Designing a nanobody against odorant binding protein C19

The target is odorant binding protein C19 from Tenebrionidae: MSKTVFIFVIFFYLDFYATGDESVYLSNHEACVKLSGVDETLLETIYEGDVFEDMKFKTYIHCFFKKSGFQDENGVMHFDAIKSSFHKDFSQTENIDKTITECEEKKLNGESALETAFLHFKCFMGEL

The starting nanobody, numbered sequentially along its chain, is: QVQLQESGGGTVQPGGSLKLSCSAAPERPLSKFTIGWFRQAPGQEREFVAGIRKNDGDTYYADSVKGRFTISRDNAMNAVYLQMNSVKAEDTAVYYCAANVMRFIGTSPEDYQYWGQGTQVTVSS

Folding the sequences together gives this model.
């Protein structure tokens, strides 16, 4: 990871938190960048509000969701785990839980576990 | 980088009204962001005032401003507004707009990636 400050908005919240648990998400991020081959500069476009259809990015998201416990080996999303990860990193949870529950209620299902992961990522970003 | 610009600050009498604007360059559509207004009085931490969620425009207000302030979005103008009505002395602060790429209204400054420079609002009798 060449950029230390602000790469991950949604699933890792690496900026401004100092809990020991953030090191697990950083480790998962680094492993999934390596596995997917995603260009880390592409990840910066997320901070500008852009989400692109890119297979390496989808592979990265799928890898990260699996390693972080947000998606299981059968491609099933674990929304309670997603909510819990945000609760560690945010002082107020009601608005976050609302967004995650709205996405859960949409029953998003892709043609593969990878597409299912990417659909949920887009939903959490409001890019669906 | 998203550069936010607040405007509309100034002096207003108690019970009066003021409208703040948050804008960005056209190549940075604010419609892609959840926007929050924060304020900071001297010697205090920044506190959440109001937010408007990207896409559907759902809103959330701090209890201290509920019923008095209204946040709104105008995508054609690439702007978000804070209409401040029935202002009180305790509303005196520097007001900041901030942008979050996620679809939730965070109430902590840490939830927001981009910040404006702030605009002073002074409520004086």
């Amino acid at each position: 990871m060449s950029k230390t400050v602000f790469i991950f908005v949604i699933f890792f919240y690496l900026d401004f938190y100092a809990t020991g648990d953030e090191s697990v998400y950083l480790s998962n991020h680094e492993a999934c960048v390596k596995l997917s081959g995603v260009d880390e500069t592409l990840l910066e476009t997320i901070y500008e509000g852009d989400v692109f259809e890119d297979m390496k990015f989808k592979t990265y998201i799928h890898c990260f969701f699996k390693k972080s416990g947000f998606q299981d080996e059968n491609g099933v999303m674990h929304f309670d785990a997603i909510k819990s990860s945000f609760h560690k990193d945010f002082s107020q949870t009601e608005n976050i839980d609302k967004t995650i529950t709205e996405c859960e209620e949409k029953k998003l299902n892709g043609e593969s576990a990878l597409e299912t992961a990417f659909l949920h990522f887009k939903c959490f970003m409001g890019e669906l | 980088q998203v550069q936010l610009q607040e405007s509309g600050g100034g002096t207003v009498q108690p019970g009066g009204s003021l409208k703040l604007s948050c804008s960005a360059a056209p190549e940075r559509p604010l419609s892609k962001f959840t926007i929050g207004w924060f304020r900071q009085a001297p010697g205090q931490e920044r506190e959440f005032v109001a937010g408007i969620r990207k896409n559907d425009g759902d809103t959330y207000y701090a209890d201290s401003v509920k019923g008095r302030f209204t946040i709104s979005r105008d995508n054609a103008m690439n702007a978000v507004y804070l209409q401040m009505n029935s202002v009180k002395a305790e509303d005196t602060a520097v007001y900041y707009c901030a942008a979050n790429v996620m679809r939730f209204i965070g109430t902590s400054p840490e939830d927001y990636q981009y910040w404006g420079q702030g605009t002073q609002v002074t409520v004086s009798s």

Every structure and effect on binding described here comes from computation, not experiment.

1. Is binding to the target preserved in the R103V, E110M, Y114M variant? No, it is predicted to fall sharply. In the binder's CDR3, Arg103 forms a salt bridge with target Glu102 and backbone hydrogen bonds with Thr99 and Phe124; valine only packs there. Met110 touches target Asp15 instead of Phe16, and Met114 loses the tyrosine's hydrogen bond to target Tyr47. The cost cannot be assigned to one substitution. The starting design remains the reference, the best design so far.

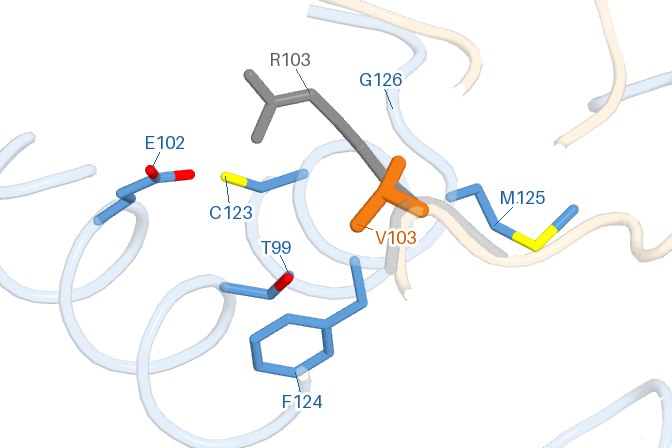
R103V beside target Thr99, Glu102 and Phe124, with the old side chain gray, the new one orange and target residues blue. Only one of the repeated predictions is pictured each time, with dashes for its possible hydrogen bonds; the text counts only contacts that most of the models share.

2. True or false: Y114A would boost the binder's affinity for the target. True, predicted affinity goes up. The CDR3 tyrosine packs against target Tyr47 and hydrogen-bonds to its backbone, whereas alanine makes no lasting contact. Meanwhile, binder Arg28 gains packing on target Glu48, and binder Lys32 and Phe33 engage Gly49. Removing the ring may let CDR1 settle closer. This variant becomes the reference.

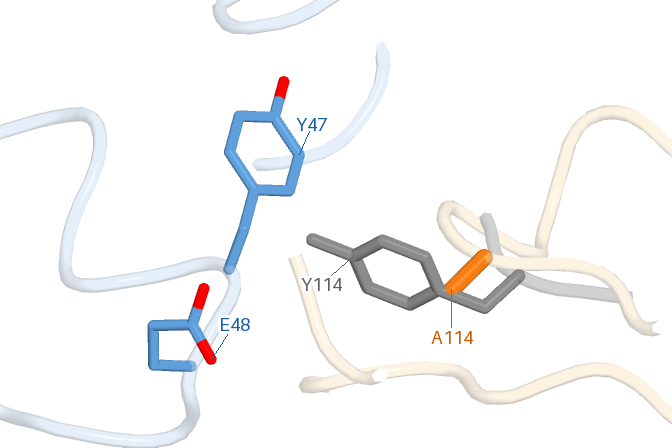
Y114A with target Tyr47 and Glu48.

3. Do S31R, F33L and V101G make this a weaker binder? Yes, much weaker in the prediction. In CDR1, neither serine nor arginine at 31 holds a contact, and Leu33 keeps target Glu48 but loses Gly49. In CDR3, Val101 rests against target Ile46, Tyr47 and Met125, which glycine only grazes. Emptying that hydrophobic spot is a plausible cause, though it is not tested alone.

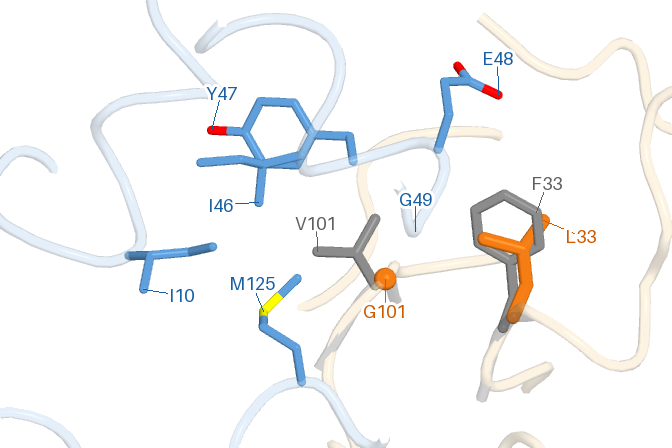
V101G and F33L with target Ile46, Tyr47, Glu48, Gly49 and Met125.

4. Will the target be bound less tightly after R28K, S108N and D111L? No, more tightly, the model predicts. Lys28 in CDR1 keeps the salt bridge to target Glu48. In CDR3, Ser108 and Asp111 hardly reach the target, while Asn108 and Leu111 both pack against its Phe90. Leucine should suit an aromatic neighbor better than a charged aspartate does, although the credit belongs to the set. All three substitutions join Y114A in the new reference.

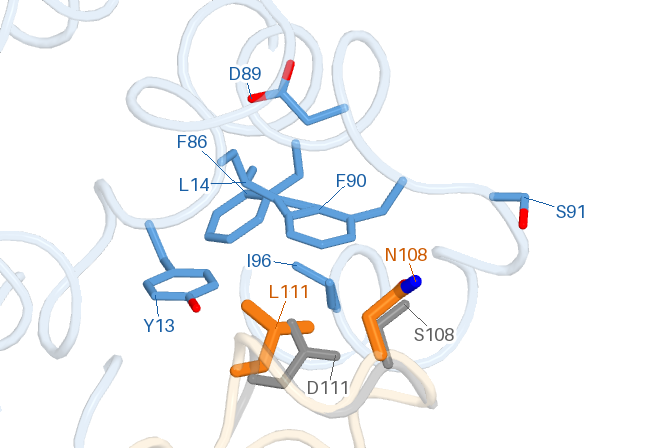
D111L and S108N with target Tyr13, Asp89, Phe90 and Ser91.

5. Is K54R worth making? Probably not; binding is predicted to fall. Lys54 in CDR2 pairs with target Glu127 and hydrogen-bonds to the Met125 backbone. Arginine keeps both interactions and adds a bond to the Gly49 backbone, but binder Arg53 and Arg103 lose their hydrogen bonds to target Thr99. The larger group may unsettle its neighbors, so Lys54 stays.

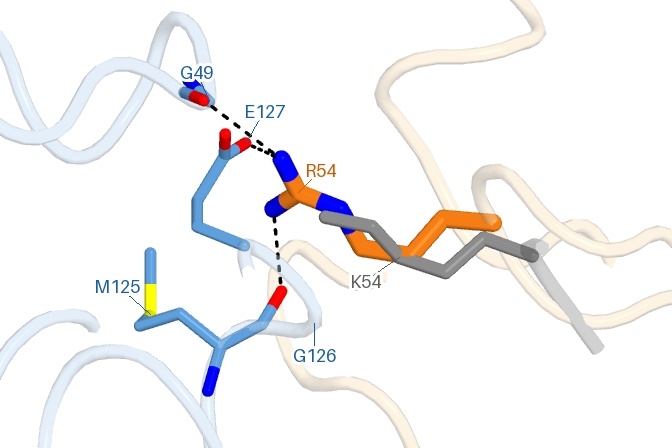
K54R with target Gly49, Met125 and Glu127.

6. Is the F33Y, Y60T, T107Y variant an improvement over the reference? No, it is a large predicted step backward. Tyr33 trades packing on target Glu48 and Gly49 for a hydrogen bond to the Glu48 backbone. Thr60 in CDR2 bonds to target Asn95 but gives up the tyrosine's packing there and its bond to Glu94. Tyr107 in CDR3 lies against target Gln92 instead of hydrogen-bonding to it. The new polar contacts apparently fail to repay what is lost.

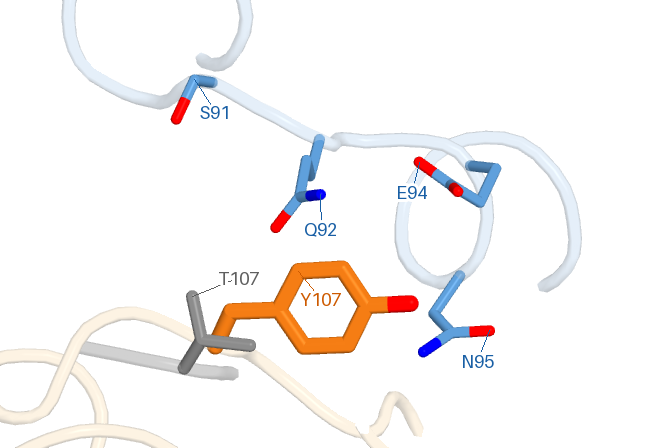
T107Y with target Gln92, Glu94 and Asn95.

7. Is binding preserved in the D58L variant? No, the model has it greatly reduced. Asp58 in CDR2 forms a salt bridge with target Lys98, which leucine scarcely touches. Binder Arg53 also loses its hydrogen bond to target Thr99. As this substitution comes alone, it suggests that the charge pair matters and may help position the loop.

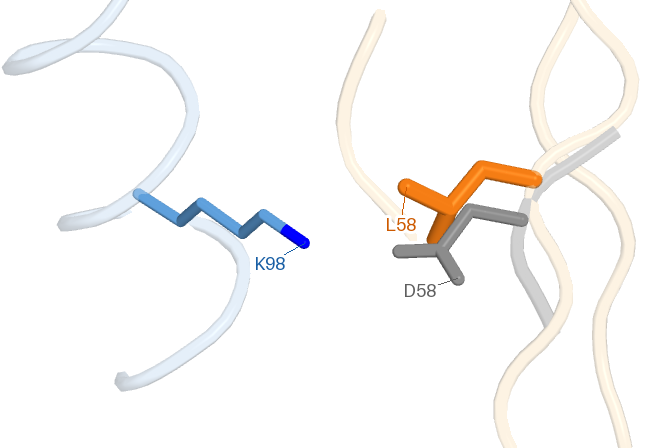
D58L with target Lys98.

8. True or false: F33Y, R53L and D58E would boost affinity. False; predicted affinity drops steeply. Tyr33 only brushes target Glu48. Arg53 in CDR2 bonds to target Thr99 and pairs with Glu102, and leucine does neither. Glu58 keeps the bridge to target Lys98 but comes near the like-charged Glu102. The binder also shifts on the target, making the individual effects hard to separate.

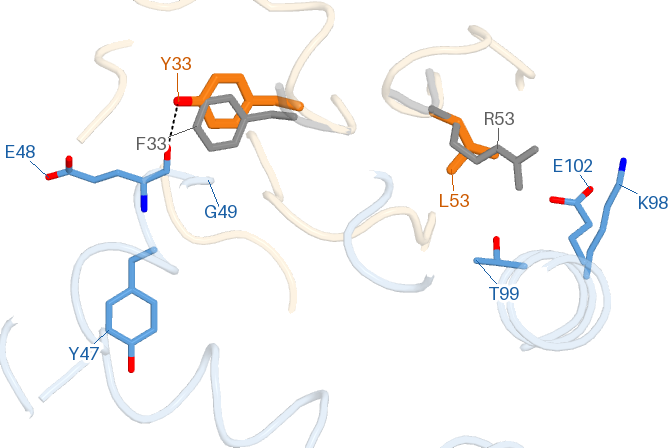
F33Y and R53L with target Glu48, Gly49, Thr99 and Glu102.

9. Does R53S make this a weaker binder? Yes, weaker by prediction. Serine removes the arginine's like-charge encounter with target Lys98, but also its salt bridge to Glu102 and hydrogen bond to Thr99, leaving no stable contact. The arginine's attractions seem to outweigh that repulsion, and the reference keeps it.

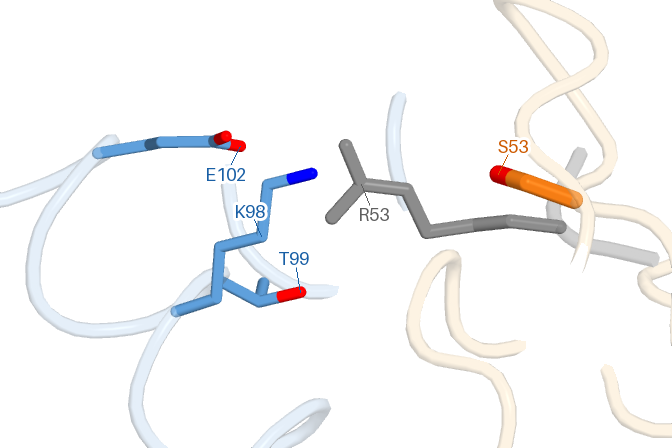
R53S with target Lys98, Thr99 and Glu102.

10. Will the target be bound less tightly after T107P? No, it is expected to be bound about equally tightly. Proline swaps the threonine's hydrogen bond to target Gln92 for packing, and binder Ile105 loses its backbone bond to target Asn95. Binder Tyr60 picks up a bond to Gln92, and binder Phe104 gains contact with target Thr99, perhaps balancing the losses. With no gain, Thr107 stays.

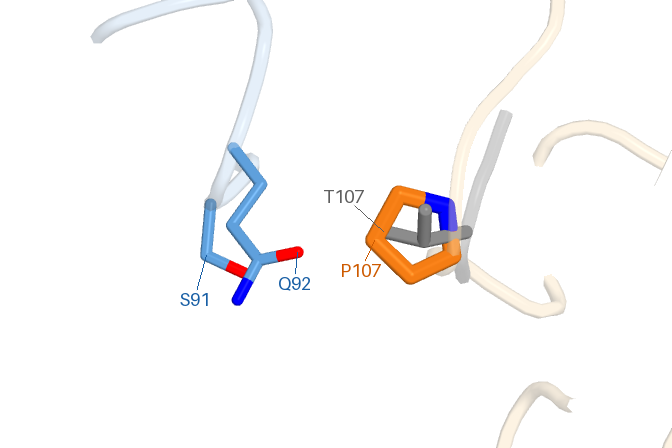
T107P with target Ser91 and Gln92.

11. Are Y60F, T107S and L111K worth making? Probably not; predicted binding is far worse. The model cannot place this binder with confidence, so its new contacts are unknown. Chemically, Phe60 lacks the hydroxyl that bonds to target Glu94, Ser107 trims the residue facing Gln92, and Lys111 puts a charge where leucine meets Phe90. Any of these could contribute.

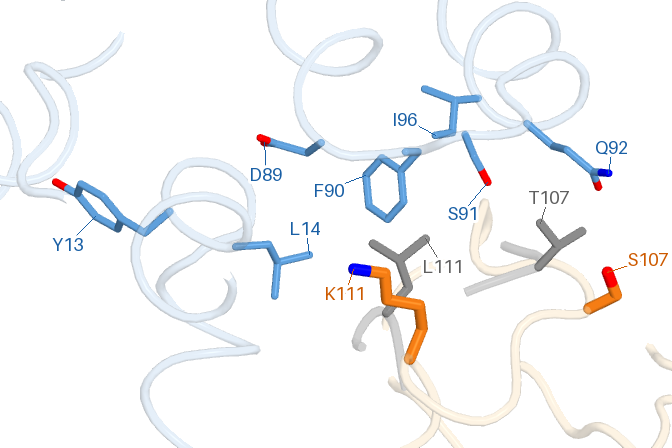
L111K and T107S with target Phe90, Ser91 and Gln92.

12. Is the Y60I, I105T, L111H variant an improvement over the reference? No, it is predicted to be a major setback. Ile60 loses the bond to target Glu94 and hardly meets Asn95. Thr105 in CDR3 keeps its backbone bond to Asn95 but no longer packs on it, while His111 still contacts target Phe90. Stripping packing from Asn95 at both positions may explain part of the loss.

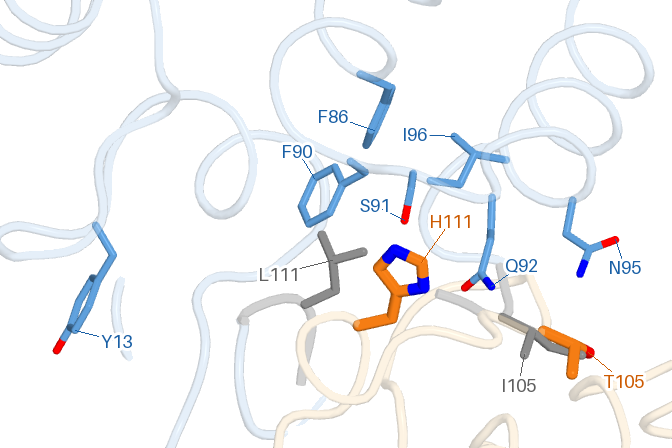
L111H and I105T with target Phe90 and Asn95.

13. Is binding preserved in the R103F variant? Yes, the prediction is essentially unchanged. Phenylalanine gives up the salt bridge to target Glu102 but retains the backbone bonds to Thr99 and Phe124, and packs against Thr99, Met125 and Gly126. The valine tried earlier lacks those bonds, which suggests that backbone placement and bulk matter more here than charge. The reference keeps Arg103.

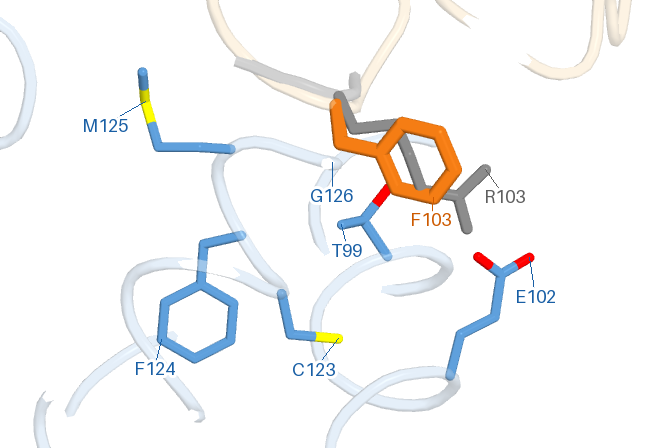
R103F with target Thr99, Glu102, Phe124, Met125 and Gly126.

14. True or false: Y60W, I105L and E110D would boost affinity. False; computed affinity stays about level. Trp60 and Leu105 both pack on target Asn95, although the hydrogen bonds to Glu94 and Asn95 disappear. The shorter Asp110 loses touch with target Tyr13, while binder Phe104 gains packing on target Thr99 and Ile100. Covering Asn95 may count for more than those bonds. The reference is unchanged.

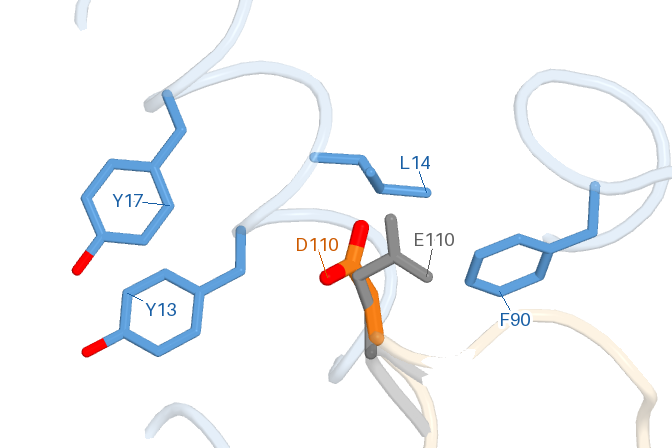
E110D with target Tyr13, Leu14 and Tyr17.

15. Do R53F, R103L and I105L make this a weaker binder? Yes, it is predicted to be far weaker. No reliable binding arrangement emerges, so contacts cannot explain the result. The variant removes both arginines that pair with target Glu102, a possible cause, since the reference tolerates R103F with Arg53 still present.

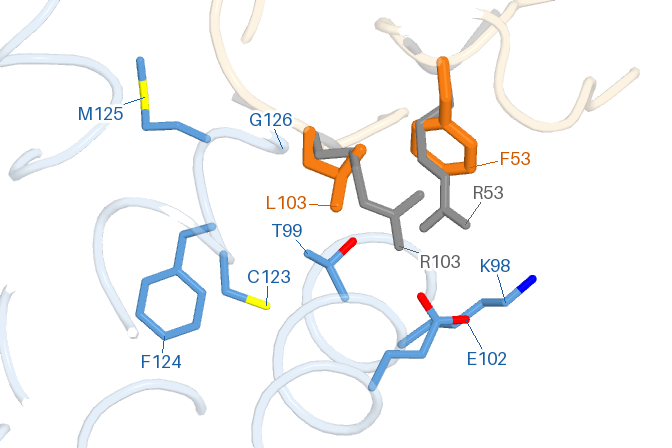
R103L and R53F with target Thr99, Glu102 and Phe124.

The best design overall is variant 4, which carries R28K, S108N, D111L and Y114A. It is predicted to bind better than the starting nanobody, with a confidently modelled interface: QVQLQESGGGTVQPGGSLKLSCSAAPEKPLSKFTIGWFRQAPGQEREFVAGIRKNDGDTYYADSVKGRFTISRDNAMNAVYLQMNSVKAEDTAVYYCAANVMRFIGTNPELYQAWGQGTQVTVSS

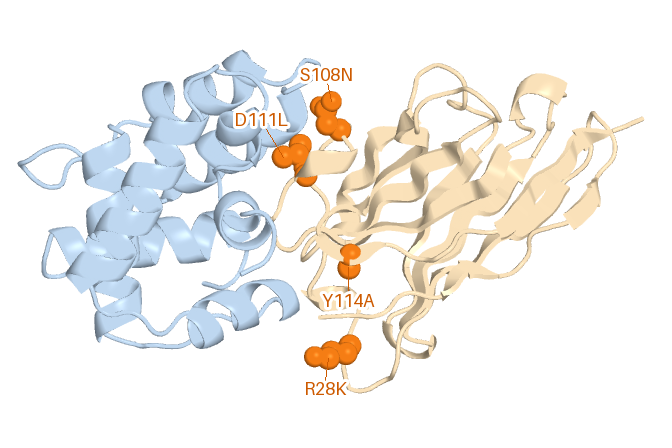
The whole final complex, with the target pale blue, the binder pale orange and side chains that differ from the start as orange spheres.

The predictions favor complementary charges in CDR2. Asp58 facing target Lys98, Arg53 facing Thr99 and Glu102, and Lys54 facing Glu127 have the clearest support, since a single substitution at each lowers predicted binding. In CDR1, the preferred design pairs Lys28 with target Glu48 and Lys32 with Asp50 and Glu127, and lays Phe33 over Glu48 and Gly49.

In CDR3, the models favor hydrophobic packing: Val101 against target Ile46, Tyr47 and Met125, and Leu111, alongside Asn108, against Phe90. Binder Met102 and Phe104 also pack on hydrophobic target residues but are never varied. Position 103 accepts arginine or phenylalanine, both of which keep the backbone bonds, and position 107 accepts threonine or proline. Target Asn95 appears to want a large aromatic at binder position 60 and isoleucine or leucine at 105. At 114, alanine is preferred to tyrosine.

The predictions argue against removing the charge at 53 or 58, and against even the conservative change to arginine at 54. Glycine at 101, tyrosine at 33, smaller residues at 60, and lysine or histidine at 111 also look unpromising, though each is seen only alongside other substitutions.